User: What is the target, and where does the binder sit on it?
Target sequence: MTPNSPISTGEGDAPVTPVGPTTNMTFDEMTFDFGTVNDGEKVRHAYKFKNTGNEPLIISNATGSCGCTVPQWPQDPIAPGATGEIMVEFDSKNKPGRQTKTVTITANTNPVTTRLTITGEVAGGAAVQ
Starting nanobody: QVQLQESGGGLVQAGGSLRLSCAASGRTDGIILMAWFRQTPGKEREFVAAISLRSGKTLYADSVKGRLTISRGNAKNTVSLQMNVLKPDDTAVYYCAAYDFRGNNVTRYWGQGTQVTVSS

Folding the sequences together gives this model.
Amino acid sequence: MTPNSPISTGEGDAPVTPVGPTTNMTFDEMTFDFGTVNDGEKVRHAYKFKNTGNEPLIISNATGSCGCTVPQWPQDPIAPGATGEIMVEFDSKNKPGRQTKTVTITANTNPVTTRLTITGEVAGGAAVQ
Amino acid sequence: QVQLQESGGGLVQAGGSLRLSCAASGRTDGIILMAWFRQTPGKEREFVAAISLRSGKTLYADSVKGRLTISRGNAKNTVSLQMNVLKPDDTAVYYCAAYDFRGNNVTRYWGQGTQVTVSS
């Protein structure tokens, strides 16, 4: 096998590895419970991780399960052994009751997606006395 | 297709310096990161250093911080590894790598490697 054998075609006798080089992204916690907030409050949480593999970690995308849940992630690669964080903001406006939202991260990991969860209670407005 | 050509390896006494270079050719438009790995017999290749071709930010393995420096070279898609205060433990084959980004997939290309030997 040559050292410059990129994944190009899958036809033929040999198996093809479709995802390329992989590493591991290990989070301290994958679920954050924000407790109770009032309708309209914004919740921010940083999900801290470490690149526990032997390749540079490249995060290509992160998306929330709704427009109310917005992630921010490192744009540059993360060295083996180094740390980073995914900052997640949840907007509770017009979302009373129990809320569970997710962020799906795509990276050069196996599996290629990792799911983070933000959950908690959004209190409705109080009636005027 | 991306081809990588390393140069600059050789024999050096402990405490000495070497400068490795790597040039990428072929379909280079998608390369986002260039890196150096090294390998001693009987061990897996280990990450040494990388530089983002977009931002110029550098990444280093803890074992080489302060002694080895990766930088962009003068030519496009060329990187260098300046190796100072070399130790016998730095003896290895040094491989250049380039990471090409297509959609959500990363493809890595390797060079042929260049031998660095540090004598005591």
């Amino acid at each position: 096998m040559t050292p410059n054998s990129p994944i190009s075609t899958g036809e033929g006798d040999a198996p093809v590895t479709p995802v390329g080089p992989t590493t591991n992204m290990t989070f301290d916690e994958m679920t954050f419970d924000f407790g109770t907030v009032n309708d309209g409050e914004k919740v921010r949480h940083a999900y801290k991780f470490k690149n526990t593999g032997n390749e540079p970690l490249i995060i290509s995308n992160a998306t929330g399960s709704c427009g109310c849940t917005v992630p921010q992630w490192p744009q540059d690669p993360i060295a083996p052994g180094a740390t980073g964080e995914i900052m997640v903001e949840f907007d509770s406006k017009n979302k009373p009751g129990r809320q569970t939202k997710t962020v799906t991260i795509t990276a050069n990991t196996n599996p290629v997606t990792t799911r983070l969860t933000i959950t908690g209670e959004v209190a409705g407005g109080a009636a005027v006395q | 297709q991306v081809q990588l050509q390393e140069s600059g390896g050789g024999l050096v006494q402990a405490g000495g310096s070497l400068r490795l270079s790597c040039a990428a050719s072929g379909r280079t438009d998608g390369i986002i990161l260039m890196a150096w790995f090294r390998q001693t017999p009987g061990k897996e290749r280990e990450f040494v250093a990388a530089i983002s071709l977009r931002s110029g930010k550098t990444l280093y393995a803890d074992s080489v911080k302060g002694r080895l420096t990766i930088s962009r070279g003068n030519a496009k898609n060329t990187v260098s590894l300046q190796m100072n205060v070399l130790k016998p433990d730095d003896t290895a084959v040094y491989y250049c790598a380039a990471y090409d980004f297509r959609g959500n997939n990363v493809t890595r290309y390797w060079g042929q490697g260049t031998q660095v030997t540090v004598s005591s």

Reply: The target is a DUF1573 domain-containing protein from Bacteroidota, possibly just one domain of it. The site spans loops carrying Pro21, Asn54 to Pro56, Ile58, Gln75 to Pro80 and Asn108, plus strand residues Ser60, Asn61 and Thr106. Numbering is sequential along each chain, not by an antibody scheme. All structures and outcomes here are computed, not measured, and real binding may differ.

User: Is Leu33Ala/Asn105Leu likely to make the binder stickier?

Reply: Yes, likely stickier, and this becomes the baseline. In CDR1, Leu33 rests on target Pro56 and Pro77, whereas alanine only grazes Ile58 and Pro77. In CDR3, leucine reaches target Val112, where asparagine merely brushes Pro18 and Val19. The binder also shifts, and its Ser52 gains a hydrogen bond to target Asp76. Neither substitution can be credited alone.

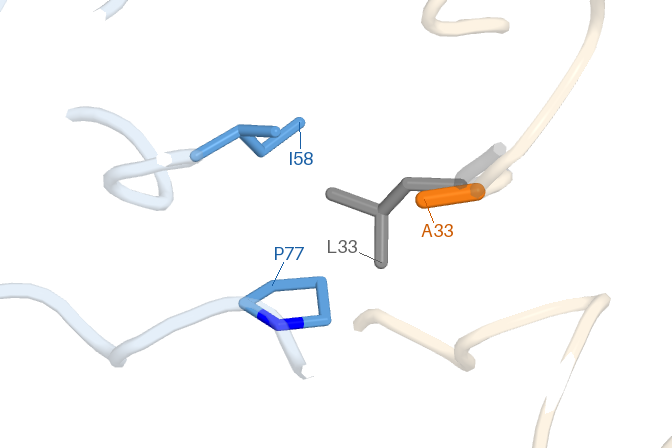
Leu33Ala near target Ile58 and Pro77, with the old side chain gray, the new one orange and target residues blue. Each close-up shows one of several predicted models, with close polar atoms joined by dashes; only those that persist from model to model count as bonds in the text.

User: Does Phe101His/Arg108Asn strengthen predicted binding?

Reply: No, predicted binding gets weaker, so the baseline stays. Histidine keeps the contact with target Ser60 and hydrogen-bonds to its backbone. The binder's new Asn108 bonds to the backbone of target Pro21, but arginine's salt bridge to target Glu55 disappears. That lost charge pair may outweigh the new bonds.

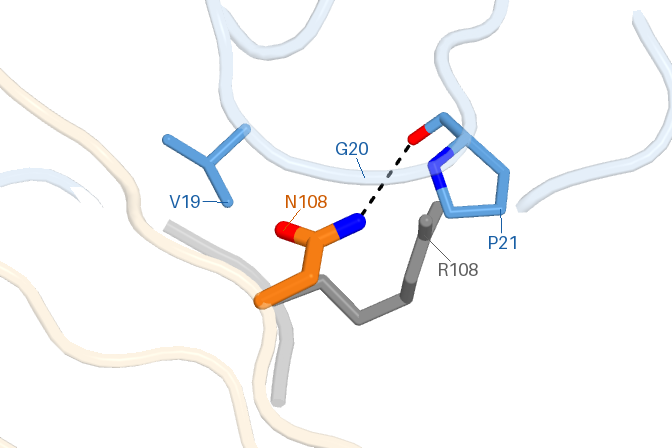
Arg108Asn beside target Val19, Gly20 and Pro21.

User: Tighter or looser after Phe101Leu/Val106Leu?

Reply: Neither, really, in the prediction, and the baseline stands. Both CDR3 positions keep their partners: target Ser60 for 101, and target Ile58 and Asn108 for 106. These hydrophobic replacements seem to do much the same job.

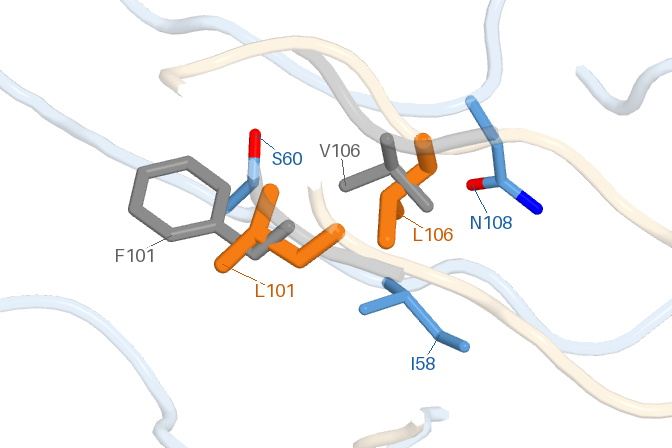
Phe101Leu/Val106Leu with target Ile58, Ser60 and Asn108.

User: Is Ser55Asp expected to be affinity-enhancing or affinity-reducing?

Reply: Expected to be strongly reducing, so it is dropped. Ser55 in CDR2 hydrogen-bonds to target Asp76, while aspartate only skims Gln75. Binder Ser52 loses its bond to Asp76 too. A carboxylate probably repels that acid where a hydroxyl can donate a hydrogen bond.

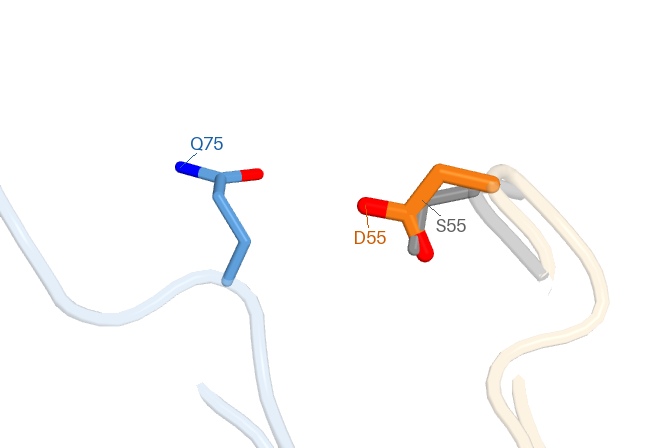
Ser55Asp near target Gln75.

User: What is your best estimate for Phe101Ile?

Reply: It strengthens binding, by this estimate, and joins the baseline. Phenylalanine lies against target Ser60, while isoleucine also reaches Ile58, as does binder Ile32 after a shift. The earlier leucine gains no Ile58 contact, so isoleucine's branching close to the backbone may be what fits.

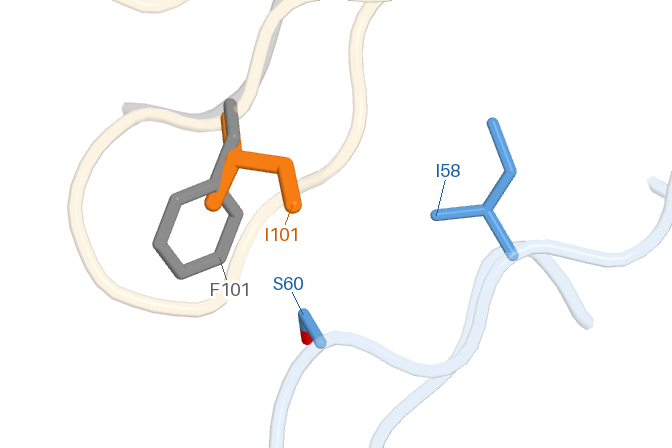
Phe101Ile with target Ile58 and Ser60.

User: Is Leu105Glu likely to make the binder stickier?

Reply: Yes, likely stickier, and it is carried forward. Leucine, by now resting on target Val16, gives way to a glutamate that hardly touches Ser60, which does not explain the gain. The benefit may come from repositioning: binder Phe37 and Trp110 settle against target Pro21, and binder Arg108 bonds to that proline's backbone.

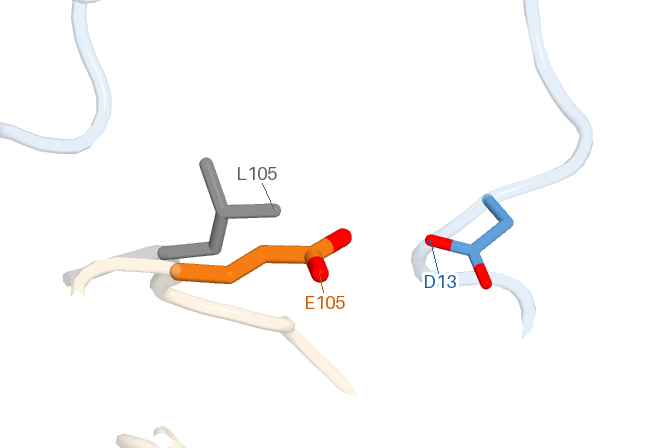
Leu105Glu shown with target Asp13.

User: Does Ile32Thr/Tyr99Ile strengthen predicted binding?

Reply: No, predicted binding gets much weaker, and the baseline holds. Threonine retains little of Ile32's contact with target Ile58. In CDR3, Tyr99 hydrogen-bonds to target Glu55 and covers Pro56 and Ile58, but isoleucine keeps only Ile58. Hydrogen bonds to target Ser60, Gln75 and Asp76 also go. Either substitution could be responsible.

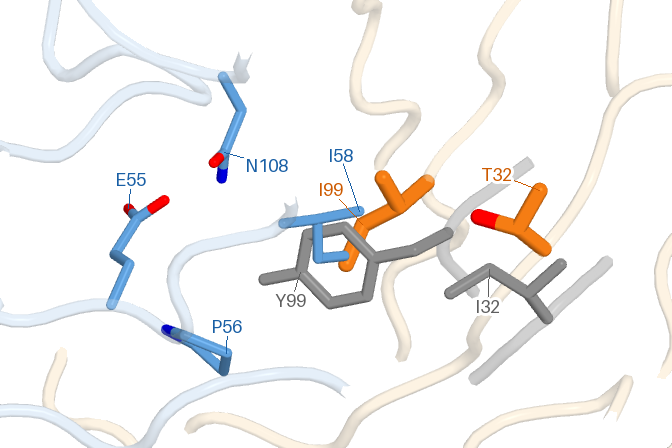
Ile32Thr/Tyr99Ile with target Glu55, Pro56 and Ile58.

User: Tighter or looser after Arg108Trp?

Reply: Looser, as modelled, so arginine stays. Tryptophan lies along target Gly20, Pro21 and Thr22, giving up the Glu55 salt bridge and the bond to Pro21's backbone. Binder Tyr99 also loses its bond to Glu55. Added surface apparently cannot replace these polar links.

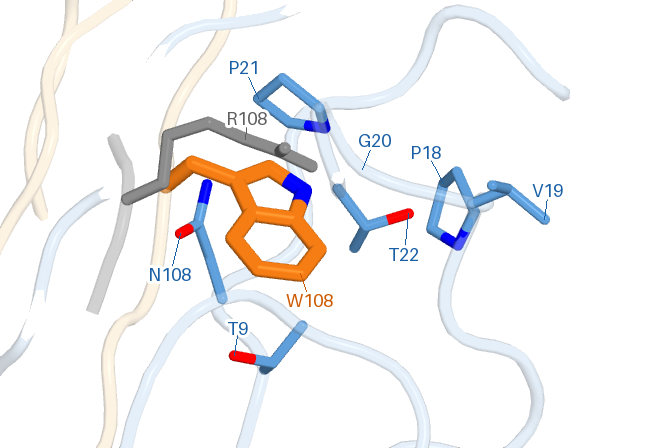
Arg108Trp beside target Gly20, Pro21 and Thr22.

User: Is Ser52Asp expected to enhance or reduce affinity?

Reply: Expected to reduce it, and the baseline is unchanged. Aspartate contacts target Pro77 but replaces serine's hydrogen bond to Asp76 with a nearby like charge. As at binder position 55, repulsion is the likely cost.

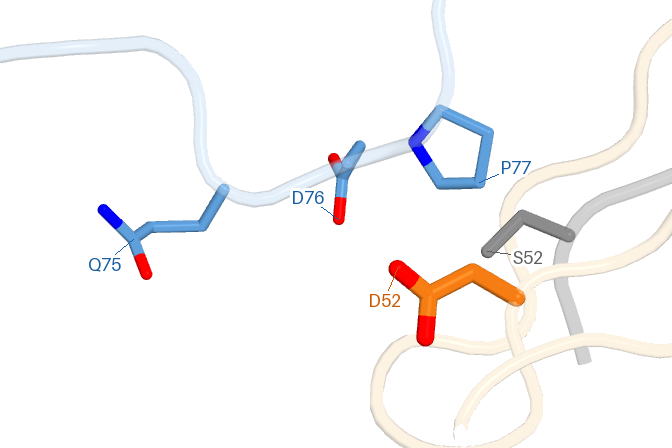
Ser52Asp near target Gln75, Asp76 and Pro77.

User: By your estimate, does Thr107Tyr strengthen, weaken or preserve binding?

Reply: It weakens binding, by this estimate, and is not kept. Thr107 in CDR3 has no lasting target contact, and tyrosine only brushes target Thr17. Binder Phe37 and Trp110 come away from target Pro21, so the larger ring may act indirectly, by changing how the binder sits.

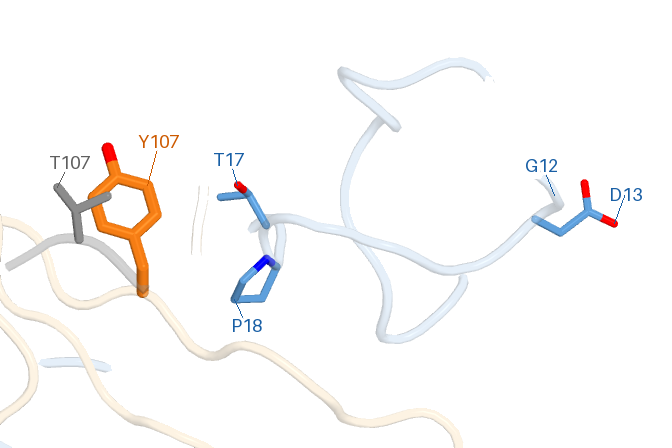
Thr107Tyr with target Thr17 and Pro18.

User: Is Lys57Arg/Tyr99Trp likely to make the binder stickier?

Reply: No, likely less sticky, so both are dropped. Lys57 in CDR2 leans on target Asp76, which arginine scarcely meets. Tryptophan still covers target Pro56 and Ile58 but loses the hydrogen bond to Glu55. The missing hydroxyl may matter, though the two effects cannot be separated.

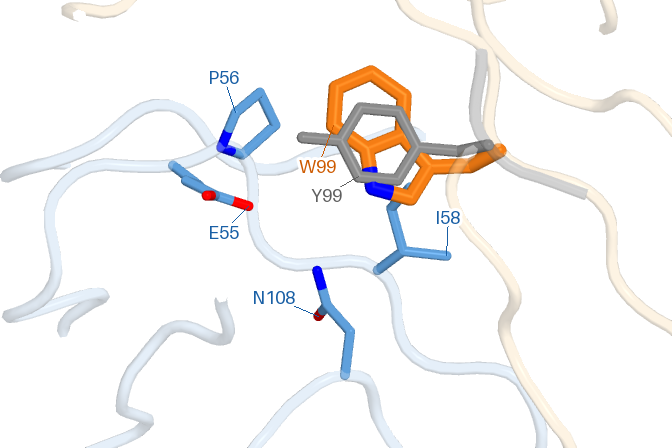
Tyr99Trp with target Glu55, Pro56 and Ile58.

User: Does Arg108Tyr strengthen predicted binding?

Reply: No, predicted binding gets far weaker, and arginine remains. Tyrosine keeps the bond to target Pro21's backbone and adds one to target Asn108, but cannot form the Glu55 salt bridge. Binder Tyr99 loses Glu55 and Pro56 as well. Again, neutral contacts seem a poor exchange for the charge.

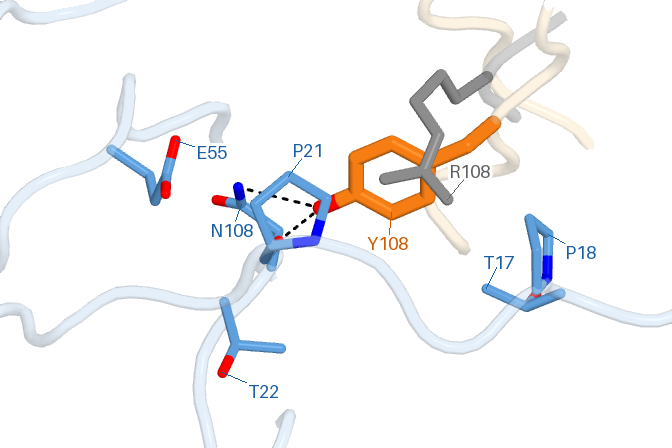
Arg108Tyr with target Pro21, Glu55 and Asn108.

User: Tighter or looser after Val106His/Tyr109Glu?

Reply: Much looser in the prediction, leaving the baseline as it is. Histidine trades valine's contact with target Ile58 for a hydrogen bond to Ser60, while binder Asn104 loses its hold on Ser60 and Asn61. Binder position 109 has no stable contact either way. A polar ring may suit the Ile58 patch poorly, but the glutamate could contribute.

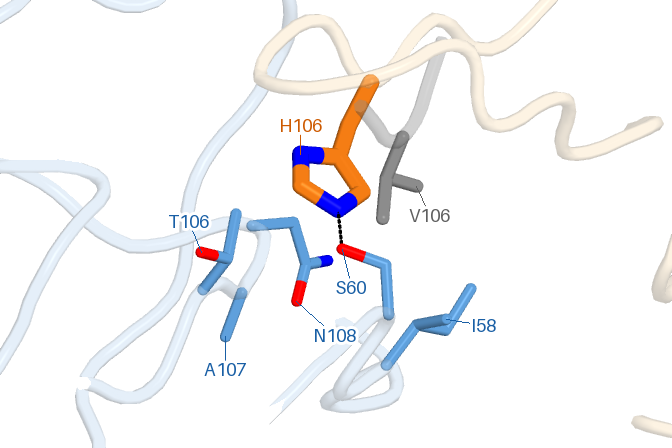
Val106His with target Ile58, Ser60 and Asn108.

User: Is Glu105Asn/Tyr109Asp expected to enhance or reduce affinity?

Reply: Expected to reduce it, so the pair is set aside. Glu105 only grazes target Ser60, and neither Tyr109 nor the new residues touch the target consistently. Direct contacts explain little, although binder Phe37 and Trp110 again leave target Pro21.

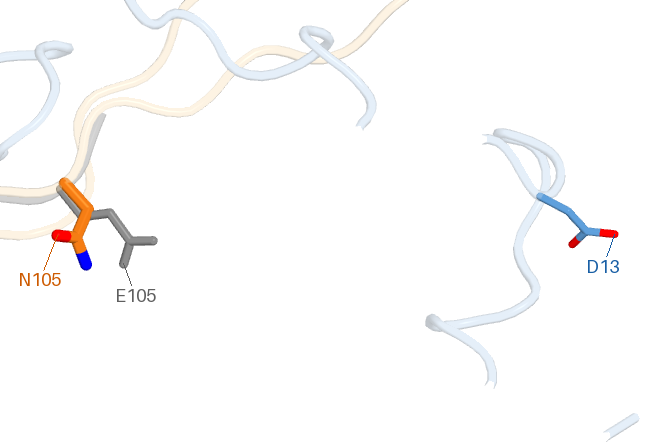
Glu105Asn shown with target Asp13.

User: What is your best estimate for Tyr99Arg/Arg108Gly?

Reply: It greatly weakens binding, by this estimate, and the baseline stays. Both binder residues that bond to target Glu55 are replaced, and moving the positive charge to position 99 does not appear to compensate. The binder's placement is too uncertain to describe new contacts.

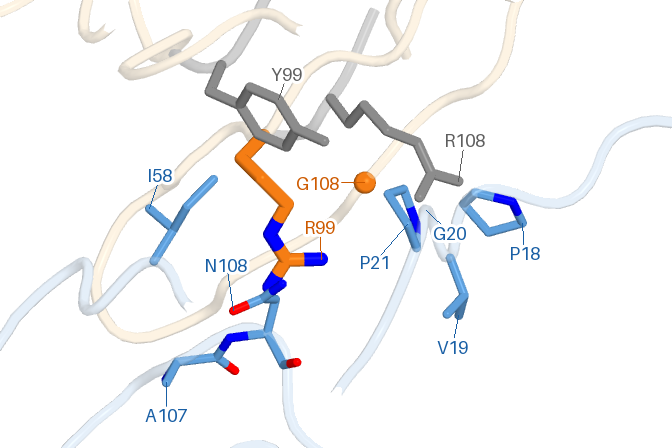
Tyr99Arg/Arg108Gly with target Pro21, Ile58 and Asn108.

User: Is Asn104Tyr likely to make the binder stickier?

Reply: No, likely unchanged, so asparagine stays. Both residues lie against target Asn61 and Thr106 and bond to Ser60 through the binder's backbone. That bond needs no particular side chain, which may explain the tolerance.

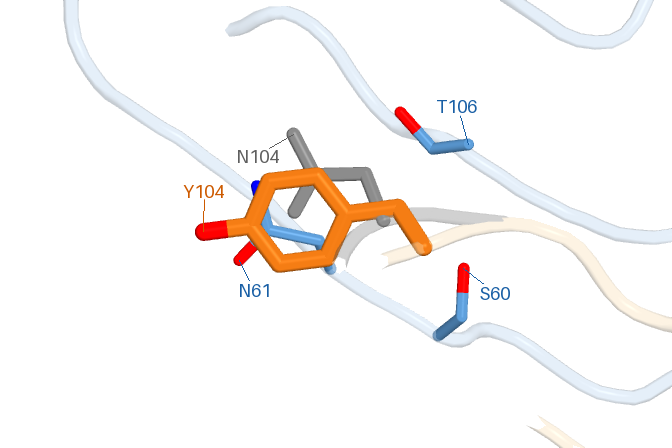
Asn104Tyr with target Ser60, Asn61 and Thr106.

User: Does Val106Ile strengthen predicted binding?

Reply: No, predicted binding stays about the same, and valine is retained. Isoleucine keeps target Ile58 and Asn108 and also reaches Ser60 and Ala107. Valine seems to supply enough hydrophobic contact already.

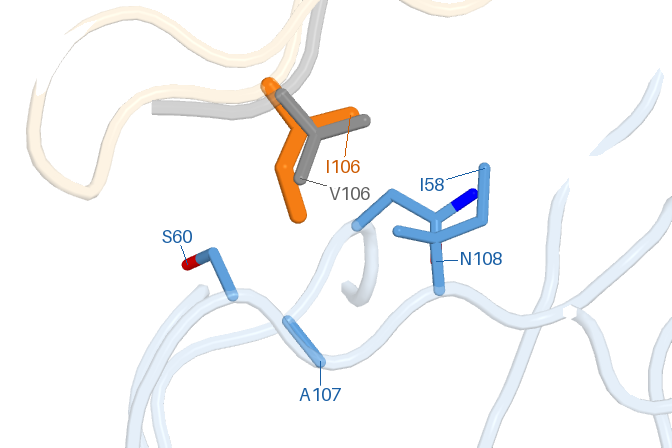
Val106Ile with target Ile58, Ser60, Ala107 and Asn108.

User: Tighter or looser after Asn104Gln?

Reply: Neither, as modelled, and the baseline stands. Glutamine loses target Thr106 but keeps Asn61 and the backbone bond to Ser60, again suggesting that this side chain matters little.

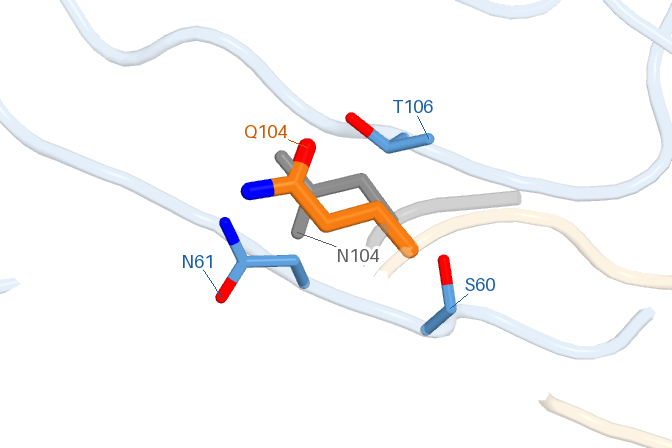
Asn104Gln with target Ser60, Asn61 and Thr106.

User: Which design comes out best?

Reply: The baseline from the Leu105Glu step, which is Leu33Ala/Phe101Ile/Asn105Glu relative to the start. It is predicted to bind far better than the starting nanobody, with a confidently modelled interface.
Final sequence: QVQLQESGGGLVQAGGSLRLSCAASGRTDGIIAMAWFRQTPGKEREFVAAISLRSGKTLYADSVKGRLTISRGNAKNTVSLQMNVLKPDDTAVYYCAAYDIRGNEVTRYWGQGTQVTVSS

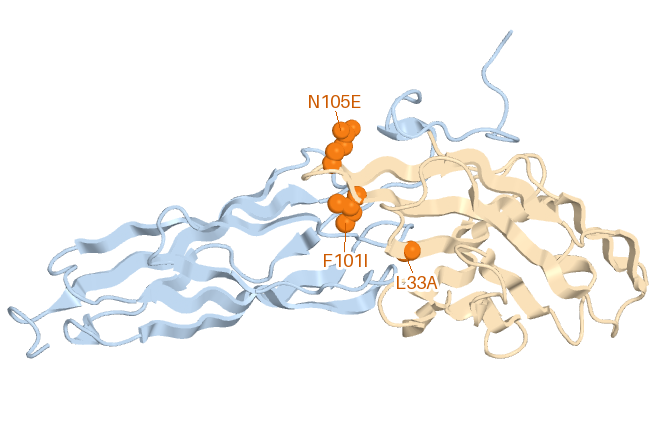
The final complex, with the target pale blue, the binder pale orange and side chains that differ from the start as orange spheres.

User: What does this target want from a binder?

Reply: The predictions favor polar partners for its two acids. Target Glu55 is best served by a positive Arg108 and the hydroxyl of Tyr99, although position 99 is only varied alongside other substitutions. Target Asp76 suits the small hydrogen-bond donors Ser52 and Ser55.

Around target Ile58, they favor branched hydrophobic side chains: binder Ile32, Ile101, and valine or isoleucine at 106. Target prolines offer further nonpolar surface, with binder Phe37 and Trp110 on Pro21, Phe47 on Pro56 and Pro80, and Leu59 on Pro77. Binder position 104 works mainly through its backbone and tolerates variety, while Glu105 seems to help indirectly.

They disfavor acids facing target Asp76, neutral replacements for binder Arg108, and tyrosine at binder position 107. Extra contacts bring no predicted gain when they come at the cost of the links to target Glu55 or Asp76.